Student: The target is a DUF3240 domain-containing protein from Gammaproteobacteria: MTEETLNPADSEMLLTLVVGPALSDAVIDWLLVQDDLRGFSSHHGAGHGQDPNSLSATEQVAGRQARVFFNLMLPAARFPDVLARLRAAFSGADLHYWAVPVIHSGHLEPMGKDRGG

The starting nanobody, numbered sequentially, is: QVQLVESGGGVVQTGDSLMLSCTVSGHIFGAYLMGWFRQTPRKQREFVAAIRVSNDNTIYGNSVKGRFTVSRDNAKNMVYLRMNSLKPEDTAVYFCAVIRLLRISPGGFEVDNYWGQGTQVTVSS

Predicted structure:
Amino acid sequence: MTEETLNPADSEMLLTLVVGPALSDAVIDWLLVQDDLRGFSSHHGAGHGQDPNSLSATEQVAGRQARVFFNLMLPAARFPDVLARLRAAFSGADLHYWAVPVIHSGHLEPMGKDRGG
Amino acid sequence: QVQLVESGGGVVQTGDSLMLSCTVSGHIFGAYLMGWFRQTPRKQREFVAAIRVSNDNTIYGNSVKGRFTVSRDNAKNMVYLRMNSLKPEDTAVYFCAVIRLLRISPGGFEVDNYWGQGTQVTVSS
């Protein structure tokens, strides 16, 4: 058999964490001290439809819940440990997460012959 | 020239307390967290405790929460680690660190750190 098969142990995952703004600084601090994570990005957005009972007229006027999204790439083999640490650190907090496999990732390096060290 | 110098390590008995100090000299652009990591011979470096420069909020590793306290003296550029109820598994080289936050673009940033040379803490049974 010669077909290409994803090896979960060698593959990467994209983990996304979603919190309200009040928790965002705590998430940043936590991510920064996880020595086995190389980095993360964040962006602001709006959440909709998180609570099926949430559609009052007041909530319709407000329109959305502010959310902060954190995205981090990690090896699939590291995911169970990272998740366990995340759960221990944010037990009881309103934090949503999901992870997806990364098919392929790379860096298109802006190369010149005169690149200094 | 940035230098991080740890002091206060040594050999103690199980149950003892010990206080580590770190003097941070020089200008560190983008310093965000100051704190402590530790390294044992057979394990990856482990986060111990840190304090946020802007507001002194603290973060602790699960293995030390409730026993260790991180603090700083802003005027002296020092960070401290008070270690209580020490156990043999706390034996490690303890490194002072400054975690820098470098802003690269809107919504993204790069993280880089300064490290001290470390101080040995040994806890006898």

Tutor: All structures here are models, and the binding effects estimated from them have not been tested experimentally.

Student: What does Y32F/I99M/F109Y do to the nanobody?

Tutor: Computed binding stays about level, so the start remains the baseline. There, Y32 in CDR1 rests against target I28 and L32 and hydrogen-bonds to D29. In CDR3, I99 meets target L32 and V33, and F109 meets F40. Phenylalanine lacks the hydroxyl of Y32, but this candidate's pose is too uncertain to trace the consequences.

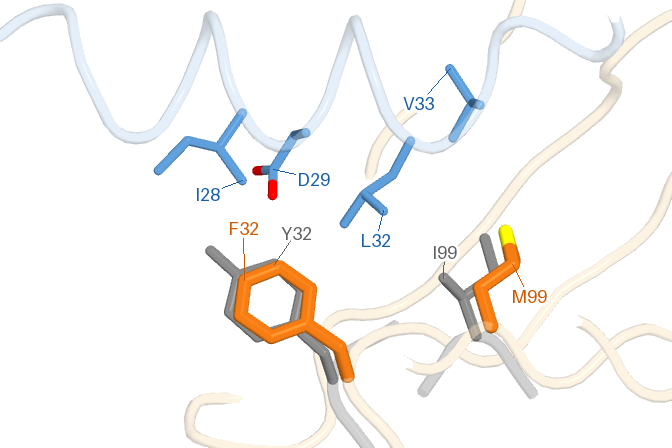
Y32F and I99M are shown with target I28, D29, L32 and V33, with old side chains gray, new ones orange and target residues blue. Here and below, any dashes link polar atoms that lie close in one sampled model; a bond that most other predictions lack is treated as absent in the text.

Student: How about N57V, in CDR2?

Tutor: The score hardly moves, and the baseline stands. Neither side chain keeps steady contact with the target. Elsewhere, binder L101 comes to lie against target F40, without evident benefit.

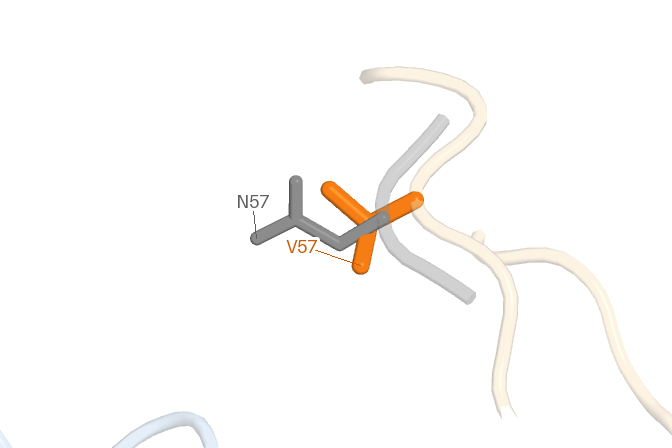
N57V is shown, with no target residue near enough to draw.

Student: And G107L, in CDR3?

Tutor: Computed binding is essentially unchanged, so we keep glycine. Its backbone hydrogen-bonds to that of target S42, on a strand. Leucine loses this bond and only grazes S41, suggesting the bond is dispensable here.

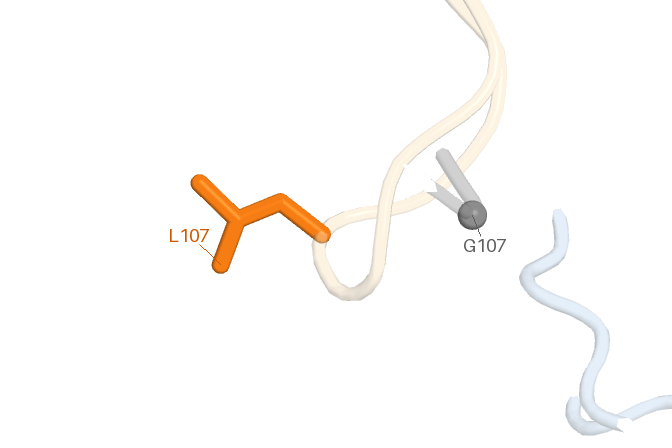
G107L is shown with the old binder overlaid on the new pose and no target residue within drawing range.

Student: What happens with L33K/R52Y?

Tutor: Computed binding goes down, and both are discarded. The baseline's L33, in CDR1, contacts target L32, while R52, in CDR2, forms salt bridges with helix residues D25 and D29. The new pose is unreliable, but putting charge against a leucine or removing it from beside the aspartates could each hurt.

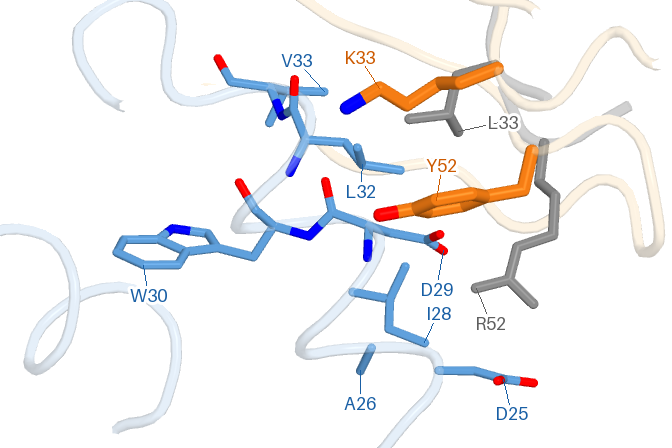
R52Y and L33K are overlaid on the earlier pose, near target D25, D29 and L32.

Student: What about P106S/N113K, both in CDR3?

Tutor: This candidate is superior by the score and becomes the baseline. Position 106 has no stable contact either way. N113 had none either, but the longer lysine hydrogen-bonds to the backbone of target L32 and Q34, where the helix ends. Exposed carbonyls at such ends suit a positive group, which may outweigh the lost contacts of binder G107 with S42 and framework F37 with D35. The serine's share is unknown.

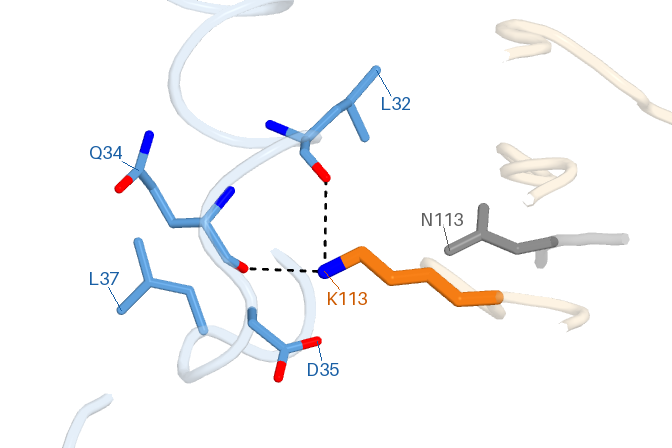
N113K is shown with target L32, Q34, D35 and L37.

Student: How does N57A/E110W/K113N fare?

Tutor: It is inferior by the score, so the baseline holds. Binder N57 and E110 had no lasting target contacts, whereas K113 bonded to the target backbone. Shortening it plausibly costs those bonds, though the pose is uncertain and the other substitutions may contribute.

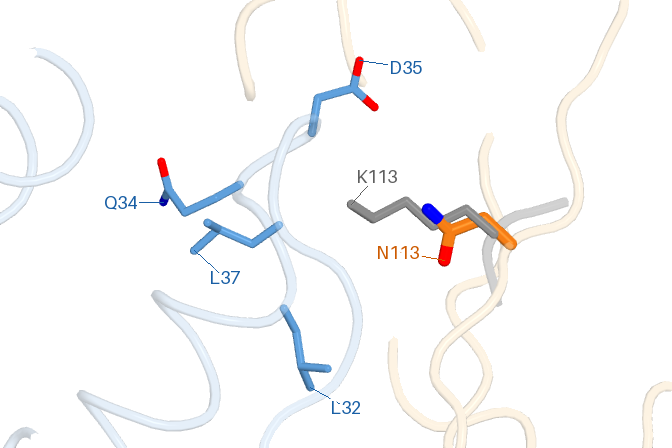
K113N is overlaid on the earlier pose, beside target L32, Q34, D35 and L37.

Student: And R52F/I59K/F109G?

Tutor: Computed binding goes down sharply, and none is kept. In the baseline, R52 pairs with target D29, I59 in CDR2 leans on that same residue, and F109 lies against F40. No dependable pose emerges, but losing both a charge pair and an aromatic contact is a likely explanation.

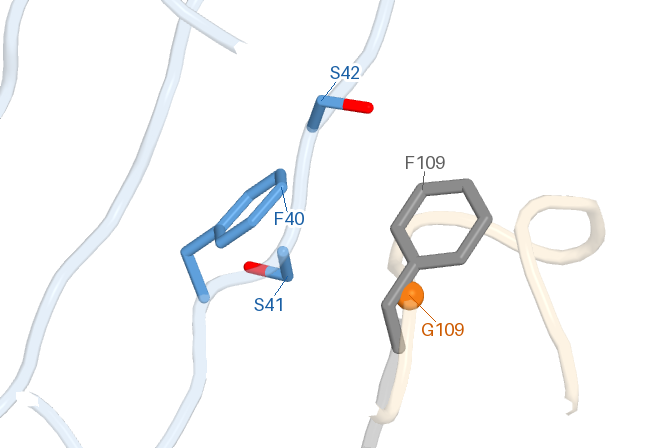
F109G is shown with target F40, S41 and S42.

Student: What comes of Y32F/G108R/V111R?

Tutor: Computed binding goes up, giving a new baseline. Binder F32 contacts target I28 and L32 as tyrosine did, and R108, where glycine had no steady contact, just brushes F40 and S41. V111 touched target L32 and F40. Arginine keeps L32, hydrogen-bonds to the backbone of L32, Q34, D35 and L37, and forms a salt bridge with D35. That network may drive the gain, although R52 also recovers its bridge to D25 and I59 shifts from D29 to W30.

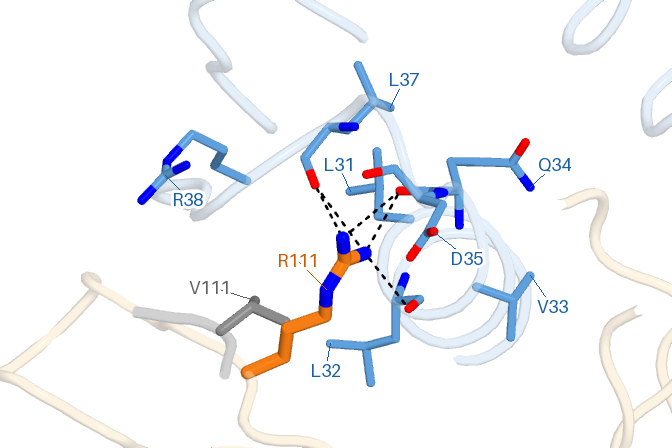
V111R is shown with target L32, Q34, D35, L37 and their neighbors.

Student: What does F32R do alone?

Tutor: By the score it is superior, and it joins the baseline. Phenylalanine offered target I28 and L32 only a nonpolar surface. Arginine still lies along I28 and adds salt bridges to D25 and D29, so it seems to suit both the greasy and the acidic parts of this helix. Binder I59 also returns to D29, and L101 reaches I28.

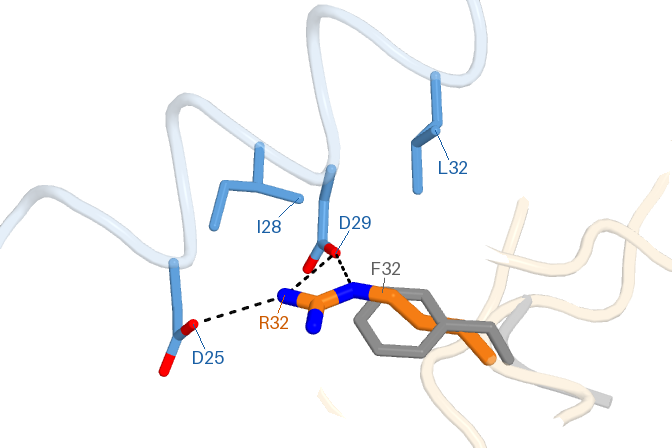
F32R is shown with target D25, I28, D29 and L32.

Student: What about L101Y/F109Y/R111I, all in CDR3?

Tutor: Computed binding goes up, and all three carry forward. Y101 covers target I28, L32 and F40, as leucine did. Y109 preserves phenylalanine's packing and backbone hydrogen bond with F40. I111 gives up arginine's polar network to nestle against target L32, L37, R38, G39 and F40, bonding backbone to backbone with R38. Isoleucine favors extended backbones, so it may help CDR3 lie along the target strand, but its effect isn't isolated. Meanwhile, K113 trades a salt bridge with D35 for a bond to the target's L32 backbone.

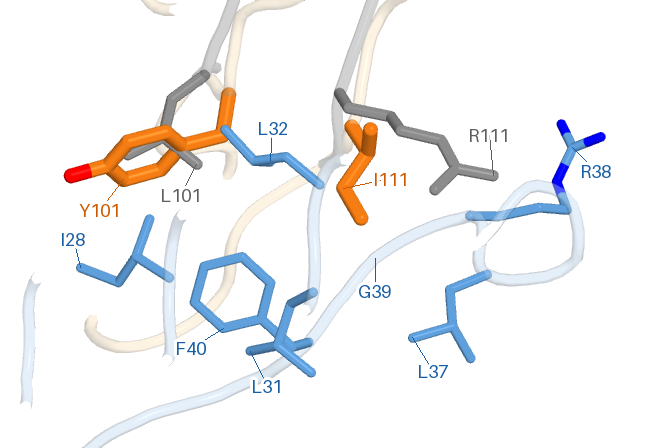
R111I and L101Y are shown with target I28, L32 and L37 through F40.

Student: How does Y109M/K113I turn out?

Tutor: It is far inferior by the score, and we drop it. M109 retains both kinds of contact with target F40, but I113 cannot replace lysine's hydrogen bond to L32 and disengages. Binder contacts from R45 to D35, G107 to S42 and I111 to L37 also disappear. Losing lysine is a plausible cause, though the missing ring at 109 may matter too.

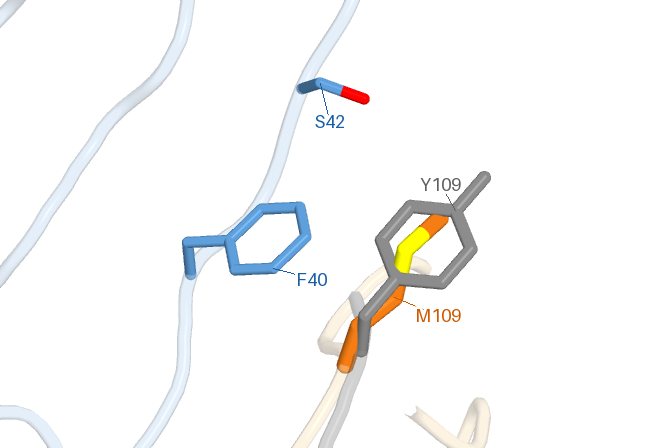
Y109M is shown with target F40 and S42.

Student: And R52Y/Y101F/Y109L?

Tutor: Computed binding goes a long way down, leaving the baseline in place. The substitutions remove the charge facing target D25 and D29, the hydroxyl of Y101, and the ring that Y109 sets against F40. With no trustworthy pose, their effects can't be separated.

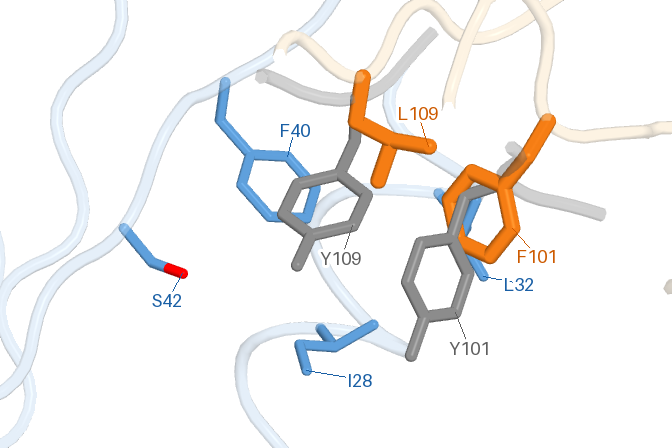
Y101F and Y109L are shown with target I28, L32, F40 and S42.

Student: What is the result of R52P/Y101R/I111T?

Tutor: The candidate is inferior by the score and is set aside. Proline loses arginine's salt bridges and scarcely reaches target D29. R101 keeps I28 and L32 but misses F40, while the smaller, more polar T111 retains only L32. New contacts from binder I59 to W30 and K113 to D35 apparently don't compensate.

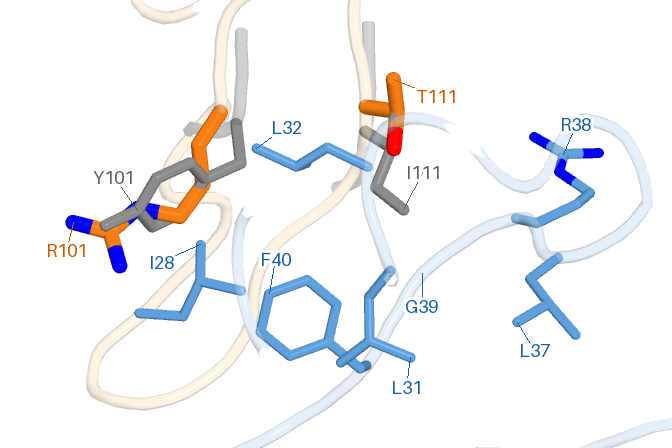
I111T and Y101R are shown with target I28, L32 and L37 through F40.

Student: What about G107E/Y109W/I111L?

Tutor: Computed binding goes down, so the baseline stays. E107 and W109 have no stable contacts, forfeiting the backbone bonds to target S42 and F40, and L111 touches only L32. CDR3 appears to peel off the strand, suggesting that shape matters as well as hydrophobicity.

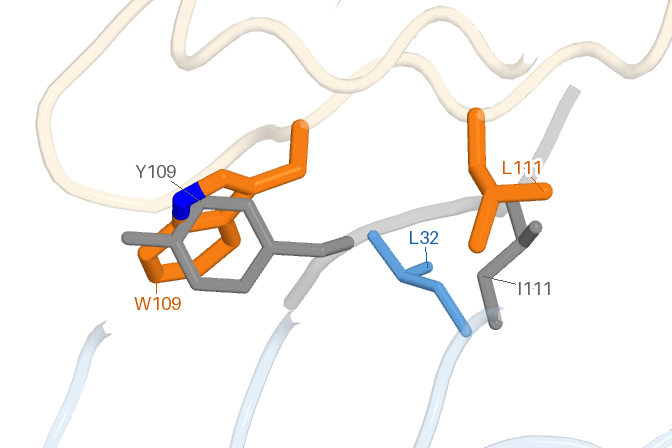
I111L and Y109W are shown near target L32, with the old binder overlaid on the new pose.

Student: And R52I/Y101L/I111M?

Tutor: It comes out much inferior by the score and is not kept. I52 touches target D29 but cannot form salt bridges, and L101 loses I28. M111 keeps much of isoleucine's packing but lacks its backbone bond to R38, and K113 lets go of target L32. Nonpolar contact seems a poor replacement for these polar links.

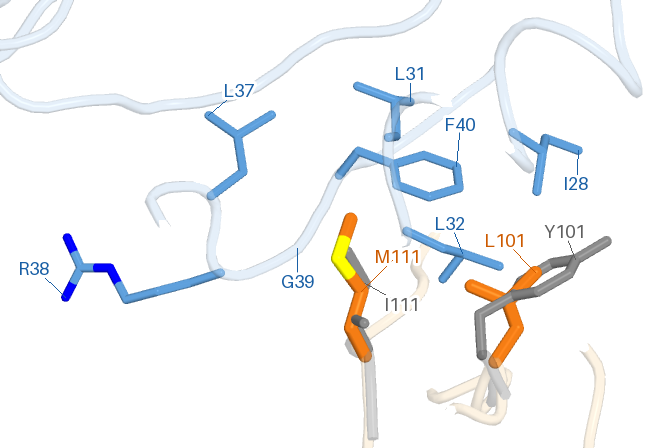
I111M and Y101L are shown with target I28, L31, L32 and R38 through F40.

Student: Which design is best overall?

Tutor: The baseline carrying Y32R/L101Y/P106S/G108R/F109Y/V111I/N113K. It is far superior to the start by the score, and its interface is confidently modeled: QVQLVESGGGVVQTGDSLMLSCTVSGHIFGARLMGWFRQTPRKQREFVAAIRVSNDNTIYGNSVKGRFTVSRDNAKNMVYLRMNSLKPEDTAVYFCAVIRYLRISSGRYEIDKYWGQGTQVTVSS

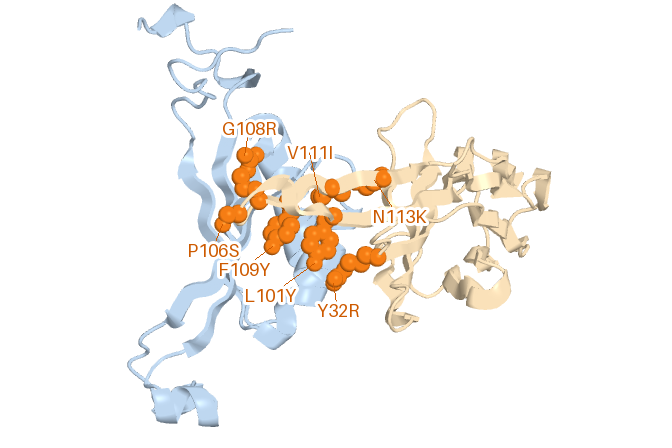
The final complex shows the target in pale blue, the binder in pale orange and the changed side chains as orange spheres.

Student: So what does this target want from a binder?

Tutor: The predictions favor arginines at binder positions 32 and 52, facing D25 and D29, with R45 pairing with D35 and K113 reaching the backbone at the helix end. Between these charges, binder L33, F37, F47, I99 and Y101 cover the target's nonpolar I28, L32 and V33. Along the strand, the favored combination is Y109 and I111, packing on F40 and bonding to the backbones of F40 and R38, respectively.

They argue against removing the charge at 52 or 113, or replacing Y109 or I111 with residues that loosen the fit along the strand. Those warnings come from combined substitutions, so each is an inference. Of the retained substitutions, only arginine at 32 shows a computed gain on its own.